Designing a minibinder against Acidaminobacter thioredoxin

The target is thioredoxin from Acidaminobacter.

Target sequence: MPNLMIPIESKAHLTQLLESEEILVVYFSSVDCSVCHSVRPKLEALLSEVPVKIAQVESTKFVDIAGQHLIFAMPTVLIFQEGKEILRESRFIDFQKIERLMSLAFD

Starting binder sequence: SERKLLDKFLEIFKKLGPDNPEFRKYYEELRENKDDQSEKEIKVQIPIIKAYFKKKGLDEYLEEVLQ

Predicted structure:
Amino acid sequence: MPNLMIPIESKAHLTQLLESEEILVVYFSSVDCSVCHSVRPKLEALLSEVPVKIAQVESTKFVDIAGQHLIFAMPTVLIFQEGKEILRESRFIDFQKIERLMSLAFD
Amino acid sequence: SERKLLDKFLEIFKKLGPDNPEFRKYYEELRENKDDQSEKEIKVQIPIIKAYFKKKGLDEYLEEVLQ
Repeated sequence: MPNLMIPIESKAHLTQLLESEEILVVYFSSVDCSVCHSVRPKLEALLSEVPVKIAQVESTKFVDIAGQHLIFAMPTVLIFQEGKEILRESRFIDFQKIERLMSLAFD
Repeated sequence: SERKLLDKFLEIFKKLGPDNPEFRKYYEELRENKDDQSEKEIKVQIPIIKAYFKKKGLDEYLEEVLQ
């Protein structure tokens, strides 16, 4: 089953996930981004059997969150470990790099 | 146009980059992506960049861009 994304509802919601999850994947996207529409299902499928949550941030709604995390290209995938950013992929996502990182982190 | 605004923000990141590695990184990312991005995508980016400048206390550079 695909690892469906959790839509972020507030900055506090994202902060809670960053604090509660040992590893958190954060997906920044916008409704006007055609590349985002093709990347989303690929990322969900790639992580279908990985025990992580994927937080989705709608960047047009949460410009302050996007600015704080320096999101100047869509889509952007961030991966956090214990609240620290350990991976950043923007626009043309390297899925093999993400897969390798998850392999190392979970086994 | 928003593309002209983006170019002005790029110049600010470039200007501040020698003393701020963070700005140098973003100058390079924005420059690498600017010609690939549509006007719709740039319209999304402008508010995000403005929010970043405001958060960092760089309001005087915002005024320079928006004059």

Every structure and binding outcome described here is a computational prediction, not a measurement.

1. One would expect the Asp36Phe and Gln45Ile candidate to bind more tightly than the starting design. In the binder's third helix, Ile45 gives up a hydrogen bond to the backbone of target Phe72 but packs against Phe72, Ala73 and Met74, a patch suited to a hydrophobic side chain. Binder Gln37 takes over that hydrogen bond. In the second helix, Phe36 loses the salt bridge to target Arg91 but keeps a backbone hydrogen bond. Both mutations are carried forward.

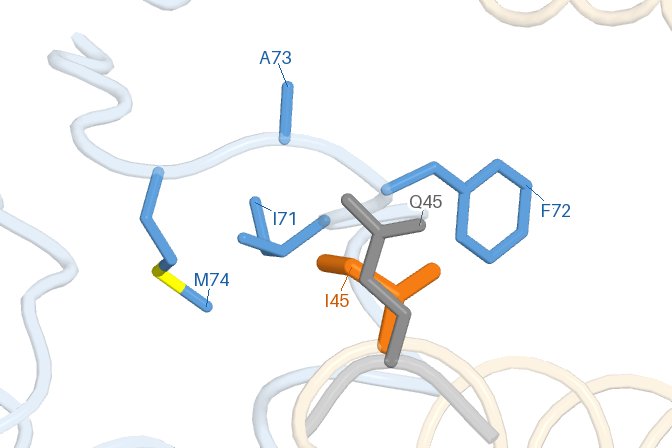
Gln45Ile beside target Phe72, Ala73 and Met74, with the old side chain gray, the new one orange and target residues blue. Only one of the repeated predictions is pictured each time, with dashes for its possible hydrogen bonds; some don't hold up in repeat predictions, and the text doesn't count them.

2. Leu30Asn with Val44Ser is predicted to preserve the affinity of the best design so far. Asn30, in the second helix, lets go of target Phe72, and Ser44, in the third, only grazes target Thr60 and Met74. Either these contacts matter little or new packing elsewhere compensates. Neither mutation is kept.

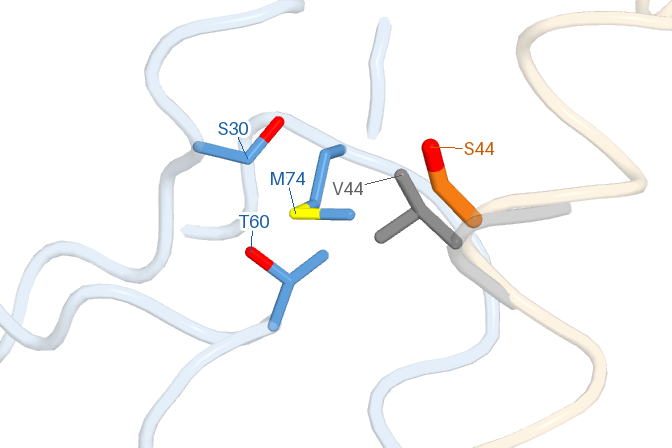
Val44Ser beside target Ser30, Thr60 and Met74.

3. When Lys40Phe and Glu41Gln enter the third helix, predicted binding declines sharply, and the pair is dropped. Lys40 hardly reached target Asp32, whereas Glu41 formed a salt bridge with target Arg91. Losing that charge pair is a plausible cause, but the candidate has no reliable bound structure to inspect.

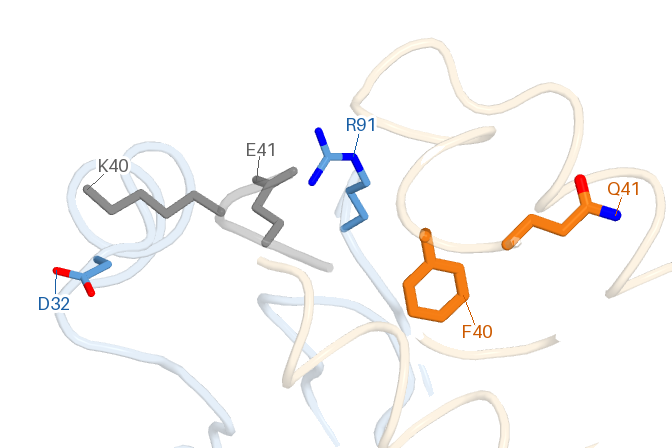
Glu41Gln and Lys40Phe, overlaid on the earlier design's pose, with target Asp32 and Arg91.

4. With Ile49Tyr and Lys55Arg, both in the third helix, modelled binding is far weaker than for the best design so far. No convincing complex emerges, so any explanation is tentative: tyrosine may be too bulky where Ile49 meets target Phe72, and arginine retains a positive charge near target Lys11. Both are discarded.

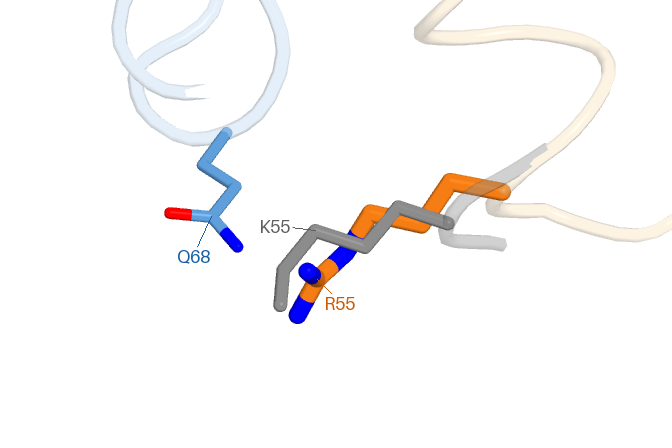
Lys55Arg beside target Gln68.

5. One would expect Tyr26Arg with Lys55Gln to tighten binding. Gln55 removes the like-charge pairing with target Lys11, hydrogen-bonds to the backbone of target Asp64 and Gln68, and packs on Gln68. In the second helix, Arg26 lies against target Leu70 and Phe72 as tyrosine did, though it brings a positive charge near target Arg88. Relief of repulsion at position 55 is the easier benefit to rationalize. Both mutations join the best design so far.

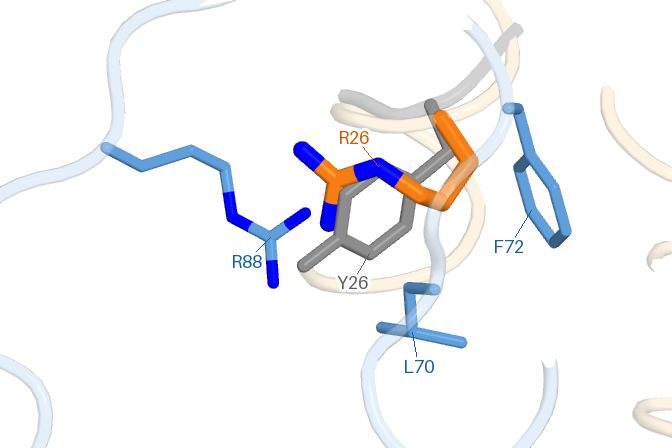
Tyr26Arg beside target Leu70, Phe72 and Arg88.

6. Glu41Lys with Gln55Arg is predicted to reduce affinity. Lys41 cannot maintain the salt bridge to target Arg91, and Arg55 still packs on target Gln68 but loses the backbone hydrogen bonds. Binder Phe36 and Gln37 lose their hydrogen bonds too. Each new positive charge probably sits poorly near a basic target residue, and neither is retained.

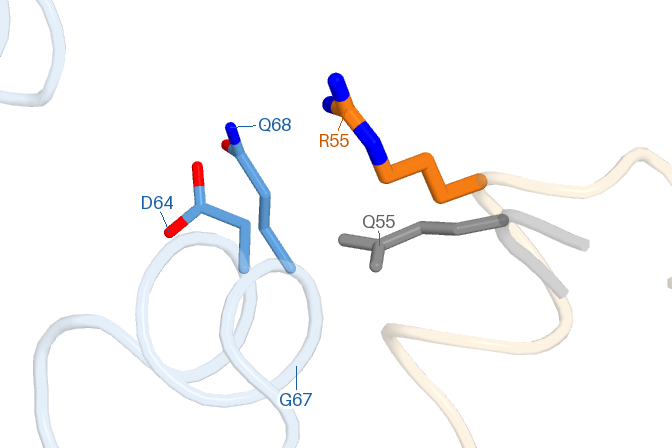
Gln55Arg beside target Asp64, Gly67 and Gln68.

7. When Glu22Arg and Phe36His are introduced into the second helix, computed binding holds steady. Arg22 rests on target Leu70 just as glutamate did, suggesting that this contact depends little on charge. His36 loses the hydrogen bond to target Arg91 and the packing on target Phe92, apparently at little cost. The best design so far stands.

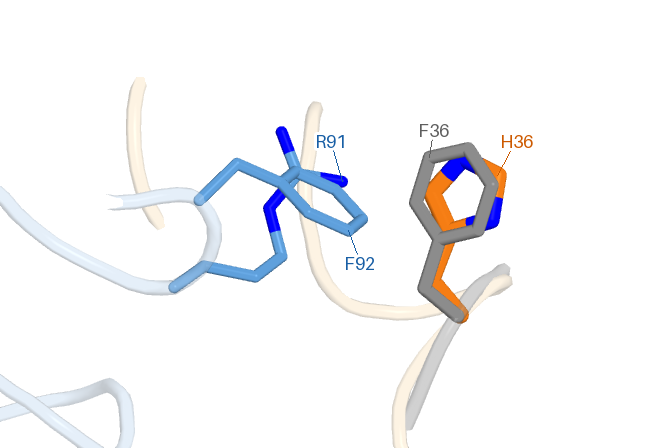
Phe36His beside target Arg91 and Phe92.

8. For the Arg26Tyr and Ile49Val candidate, predicted binding is weaker than for the best design so far. Tyr26 packs on target Leu70, Phe72 and Arg88, and Val49 still touches Phe72, so no lost contact explains the result. The shorter valine may fill its space less well, or arginine may simply suit position 26 better. Both mutations are set aside.

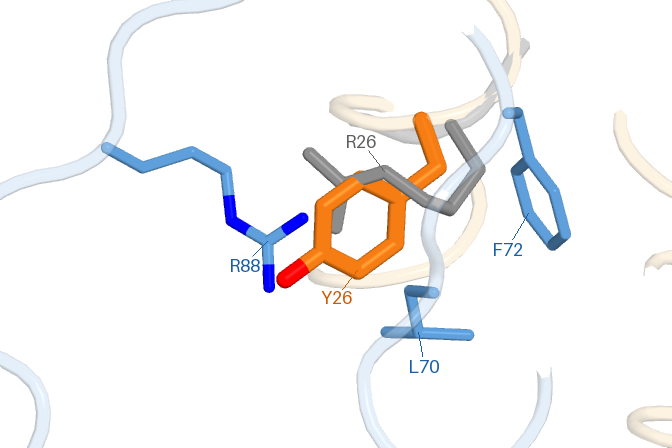
Arg26Tyr beside target Leu70, Phe72 and Arg88.

9. One would expect Glu22Gly with Ile49Lys to bind far more weakly, and neither is kept. The binder cannot be placed on the target with confidence. Glycine removes the side chain that met target Leu70 and can destabilize a helix, while lysine puts a charge where isoleucine packed on target Phe72. Either could be responsible.

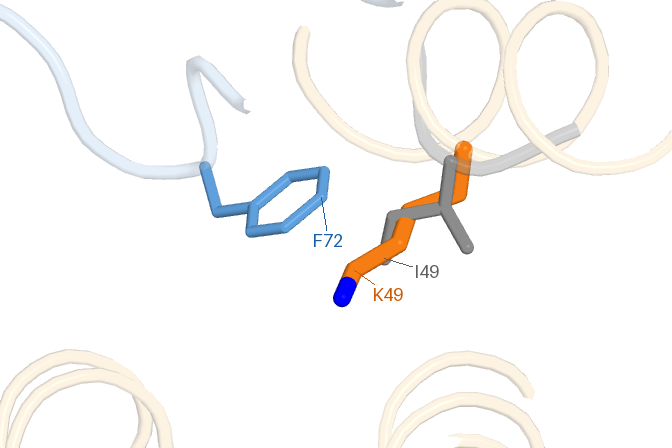
Ile49Lys beside target Phe72.

10. Phe36Gln with Ile48Trp is predicted to reduce affinity greatly. Gln36 adds a hydrogen bond to target Arg91 but leaves target Phe92. In the third helix, Ile48 packed on target Ala66 and Phe72; Trp48 spreads across target Ser59, Val63, Ala66, Ile71 and Met74 and hydrogen-bonds to the Ser59 backbone. Yet both it and binder Tyr52 lose Phe72, suggesting that the large ring disrupts the central fit. The pair is dropped.

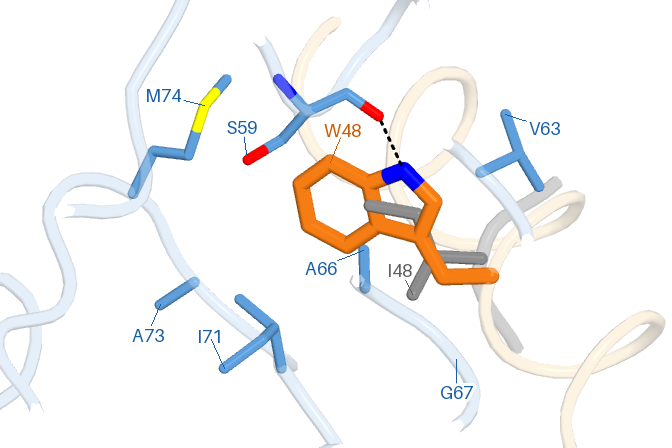
Ile48Trp among target Ser59, Val63, Ala66, Ile71 and Met74.

11. When Ile45Val and Ala51Val are introduced into the third helix, modelled binding declines. Val45 keeps target Phe72 but no longer reaches Ala73 or Met74, and binder Gln37 loses its hydrogen bond. Val51 packs on target Val63, as alanine did. Reduced coverage at position 45 is the likelier cause, and neither mutation goes forward.

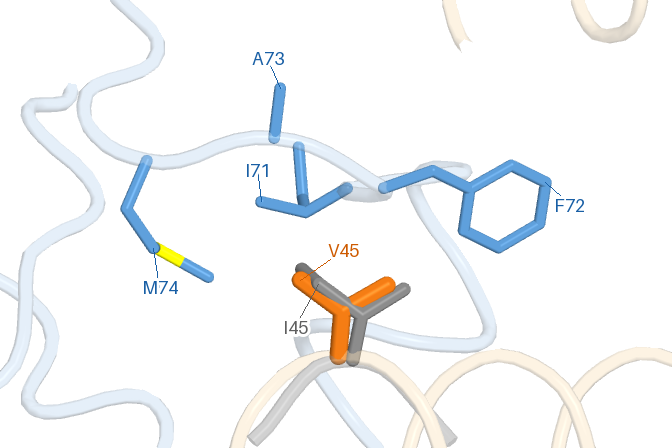
Ile45Val beside target Phe72, Ala73 and Met74.

12. With Leu30Tyr and Ile45Leu, predicted binding is weaker than for the best design so far. Tyr30 loses target Phe72, but so did asparagine in candidate 2 without a net penalty. Leu45, like valine, retains only Phe72 on the target, and the hydrogen bond from binder Gln37 again disappears. Isoleucine's shape, beyond its hydrophobicity, therefore seems to matter. Both are discarded.

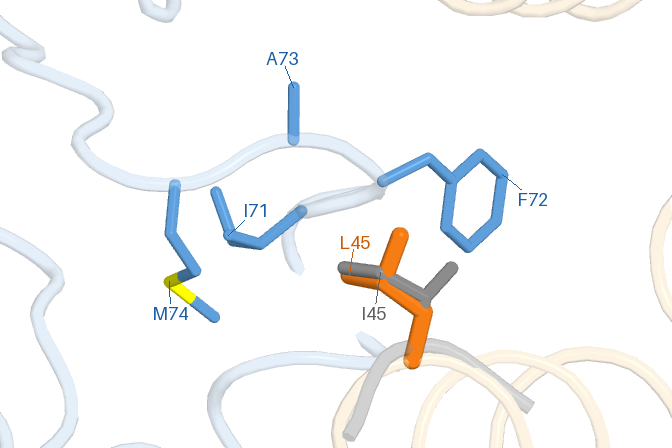
Ile45Leu beside target Phe72, Ala73 and Met74.

13. One would expect Glu22Lys with Glu41Lys to weaken binding. Lys22 only brushes target Leu70, and Lys41 again forfeits the salt bridge to target Arg91. Binder Asn33 and Asp35 engage that arginine instead, while Phe36 and Gln37 lose their hydrogen bonds. The substitute pairing apparently does not make up the loss, and neither mutation is kept.

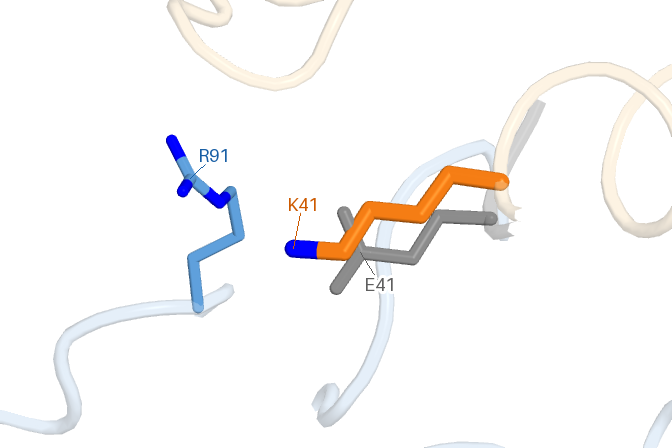
Glu41Lys beside target Arg91.

14. Tyr52His with Gln55Lys is predicted to reduce affinity. In the third helix, His52 preserves the packing on target Gly67, Leu70 and Phe72 and adds a hydrogen bond to the Gly67 backbone. Lys55 gives up glutamine's contacts and restores the like charge near target Lys11. That repulsion is a reasonable suspect, though a more polar ring at position 52 may also cost something. The pair is set aside.

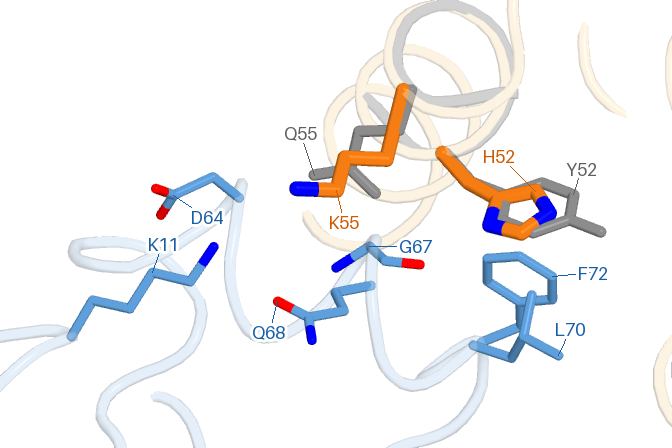
Tyr52His and Gln55Lys with target Lys11, Asp64, Gly67, Gln68, Leu70 and Phe72.

15. When Lys40Ile and Val44Gln are introduced, computed binding holds steady. Ile40 makes no lasting target contact, while Gln44 keeps target Thr60, adds Met74 and hydrogen-bonds to Ser30. The extra contacts bring no net gain, perhaps because a polar group must shed water to make them. The best design so far is unchanged.

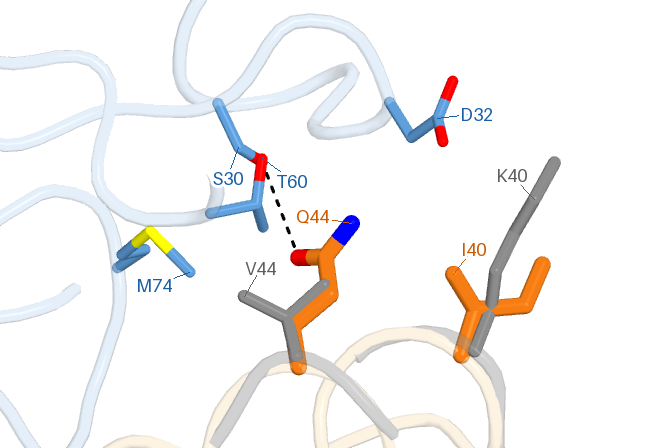
Val44Gln and Lys40Ile with target Ser30, Asp32, Thr60 and Met74.

16. For Gln37Met with Tyr52Phe, predicted binding is stronger than for the best design so far. Met37, in the loop before the third helix, loses the hydrogen bond to target Phe72 and merely skims target Arg91. Phe52 packs on target Gly67, Leu70 and Phe72, as tyrosine did. The contacts do not explain the gain, although removing a hydroxyl could suit this nonpolar surface. Both mutations are carried forward.

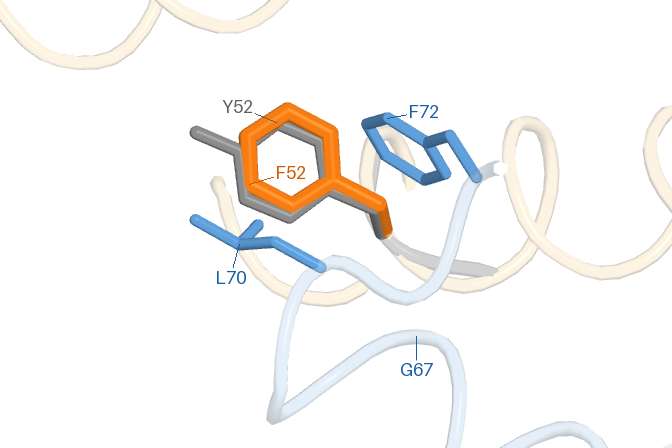
Tyr52Phe beside target Gly67, Leu70 and Phe72.

17. One would expect the Pro47Ala and Gln55Ile candidate to bind just as tightly as the best design so far. In the third helix, Ala47 packs on target Val63, which proline scarcely reached. Ile55 keeps target Gln68 but loses the backbone hydrogen bonds. Unless alanine is compensating, avoiding positive charge at position 55 may matter more than those bonds. Neither is adopted.

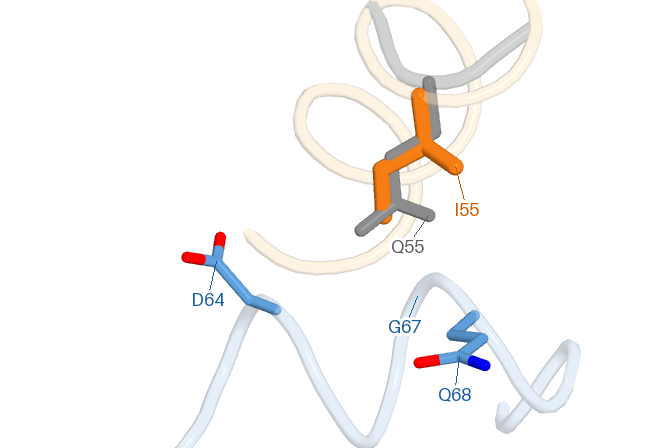
Gln55Ile beside target Asp64, Gly67 and Gln68.

18. Glu28Lys with Val44Leu is predicted to preserve affinity. Position 28, in the second helix, has no stable target contact with either charge. Leu44 exchanges target Thr60 for Asp32, Cys33 and Met74, while binder Ile45 slips off target Ala73. This looks like an even trade, and the pair is not kept.

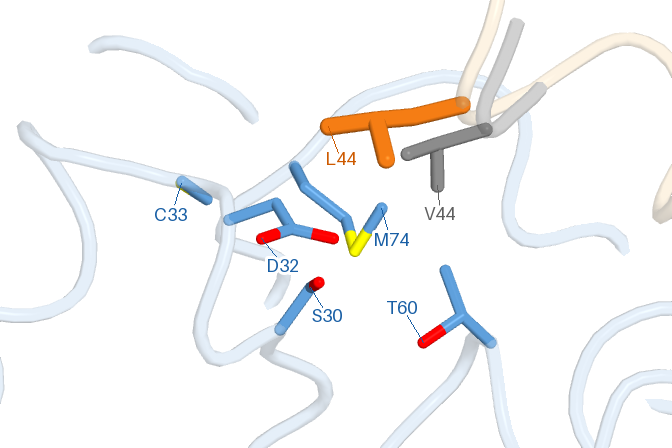
Val44Leu beside target Asp32, Cys33, Thr60 and Met74.

19. When Pro18Lys and Val44Leu are introduced, modelled binding holds steady. Position 18, in the first helix, stays clear of the target. Leu44 now keeps target Thr60 while reaching Asp32, Cys33 and Met74, yet the wider packing gives no advantage, consistent with a tolerant position. Neither mutation is retained.

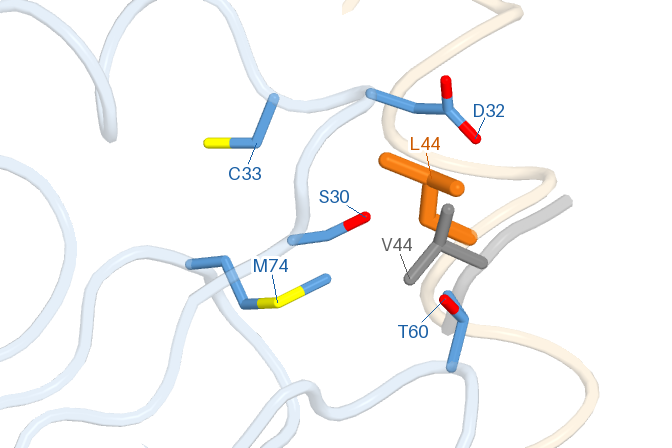
Val44Leu with target Ser30, Asp32, Cys33, Thr60 and Met74.

The best design overall is candidate 16, which carries Tyr26Arg, Asp36Phe, Gln37Met, Gln45Ile, Tyr52Phe and Lys55Gln. Its interface is confidently modelled, and it is predicted to bind far more strongly than the starting design.

Final binder sequence: SERKLLDKFLEIFKKLGPDNPEFRKRYEELRENKDFMSEKEIKVIIPIIKAFFKQKGLDEYLEEVLQ

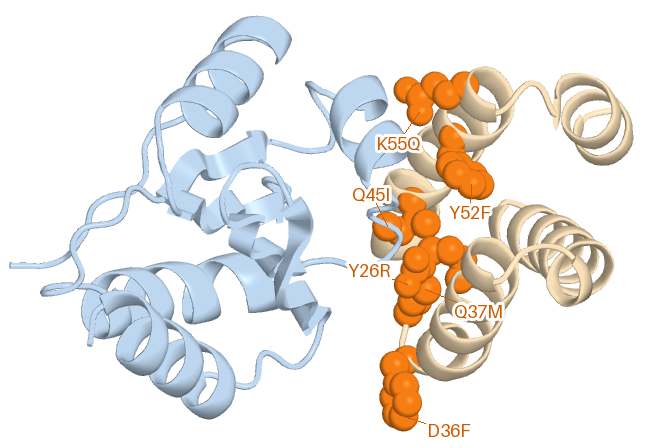
The final complex, with the target pale blue, the binder pale orange and side chains that differ from the start as orange spheres.

Because mutations came in pairs, the preferences at individual positions are inferences. The predictions favor a close hydrophobic fit around target Phe72, built from binder Ile45, Ile48, Ile49 and Phe52, with Phe13, Arg26 and Leu30 also touching the ring. Isoleucine at 45 extends that packing to target Ala73 and Met74, while Phe52 and Arg26 cover target Leu70. Around this core, the predictions favor glutamate at binder position 41 to pair with target Arg91, and an uncharged side chain at 55, such as glutamine, against target Gln68.

They disfavor a positive charge at binder positions 41 or 55, valine or leucine at 45, tryptophan at 48, and tyrosine, lysine or valine at 49. Binder position 44 accepts varied side chains, and extra contacts there bring no predicted gain.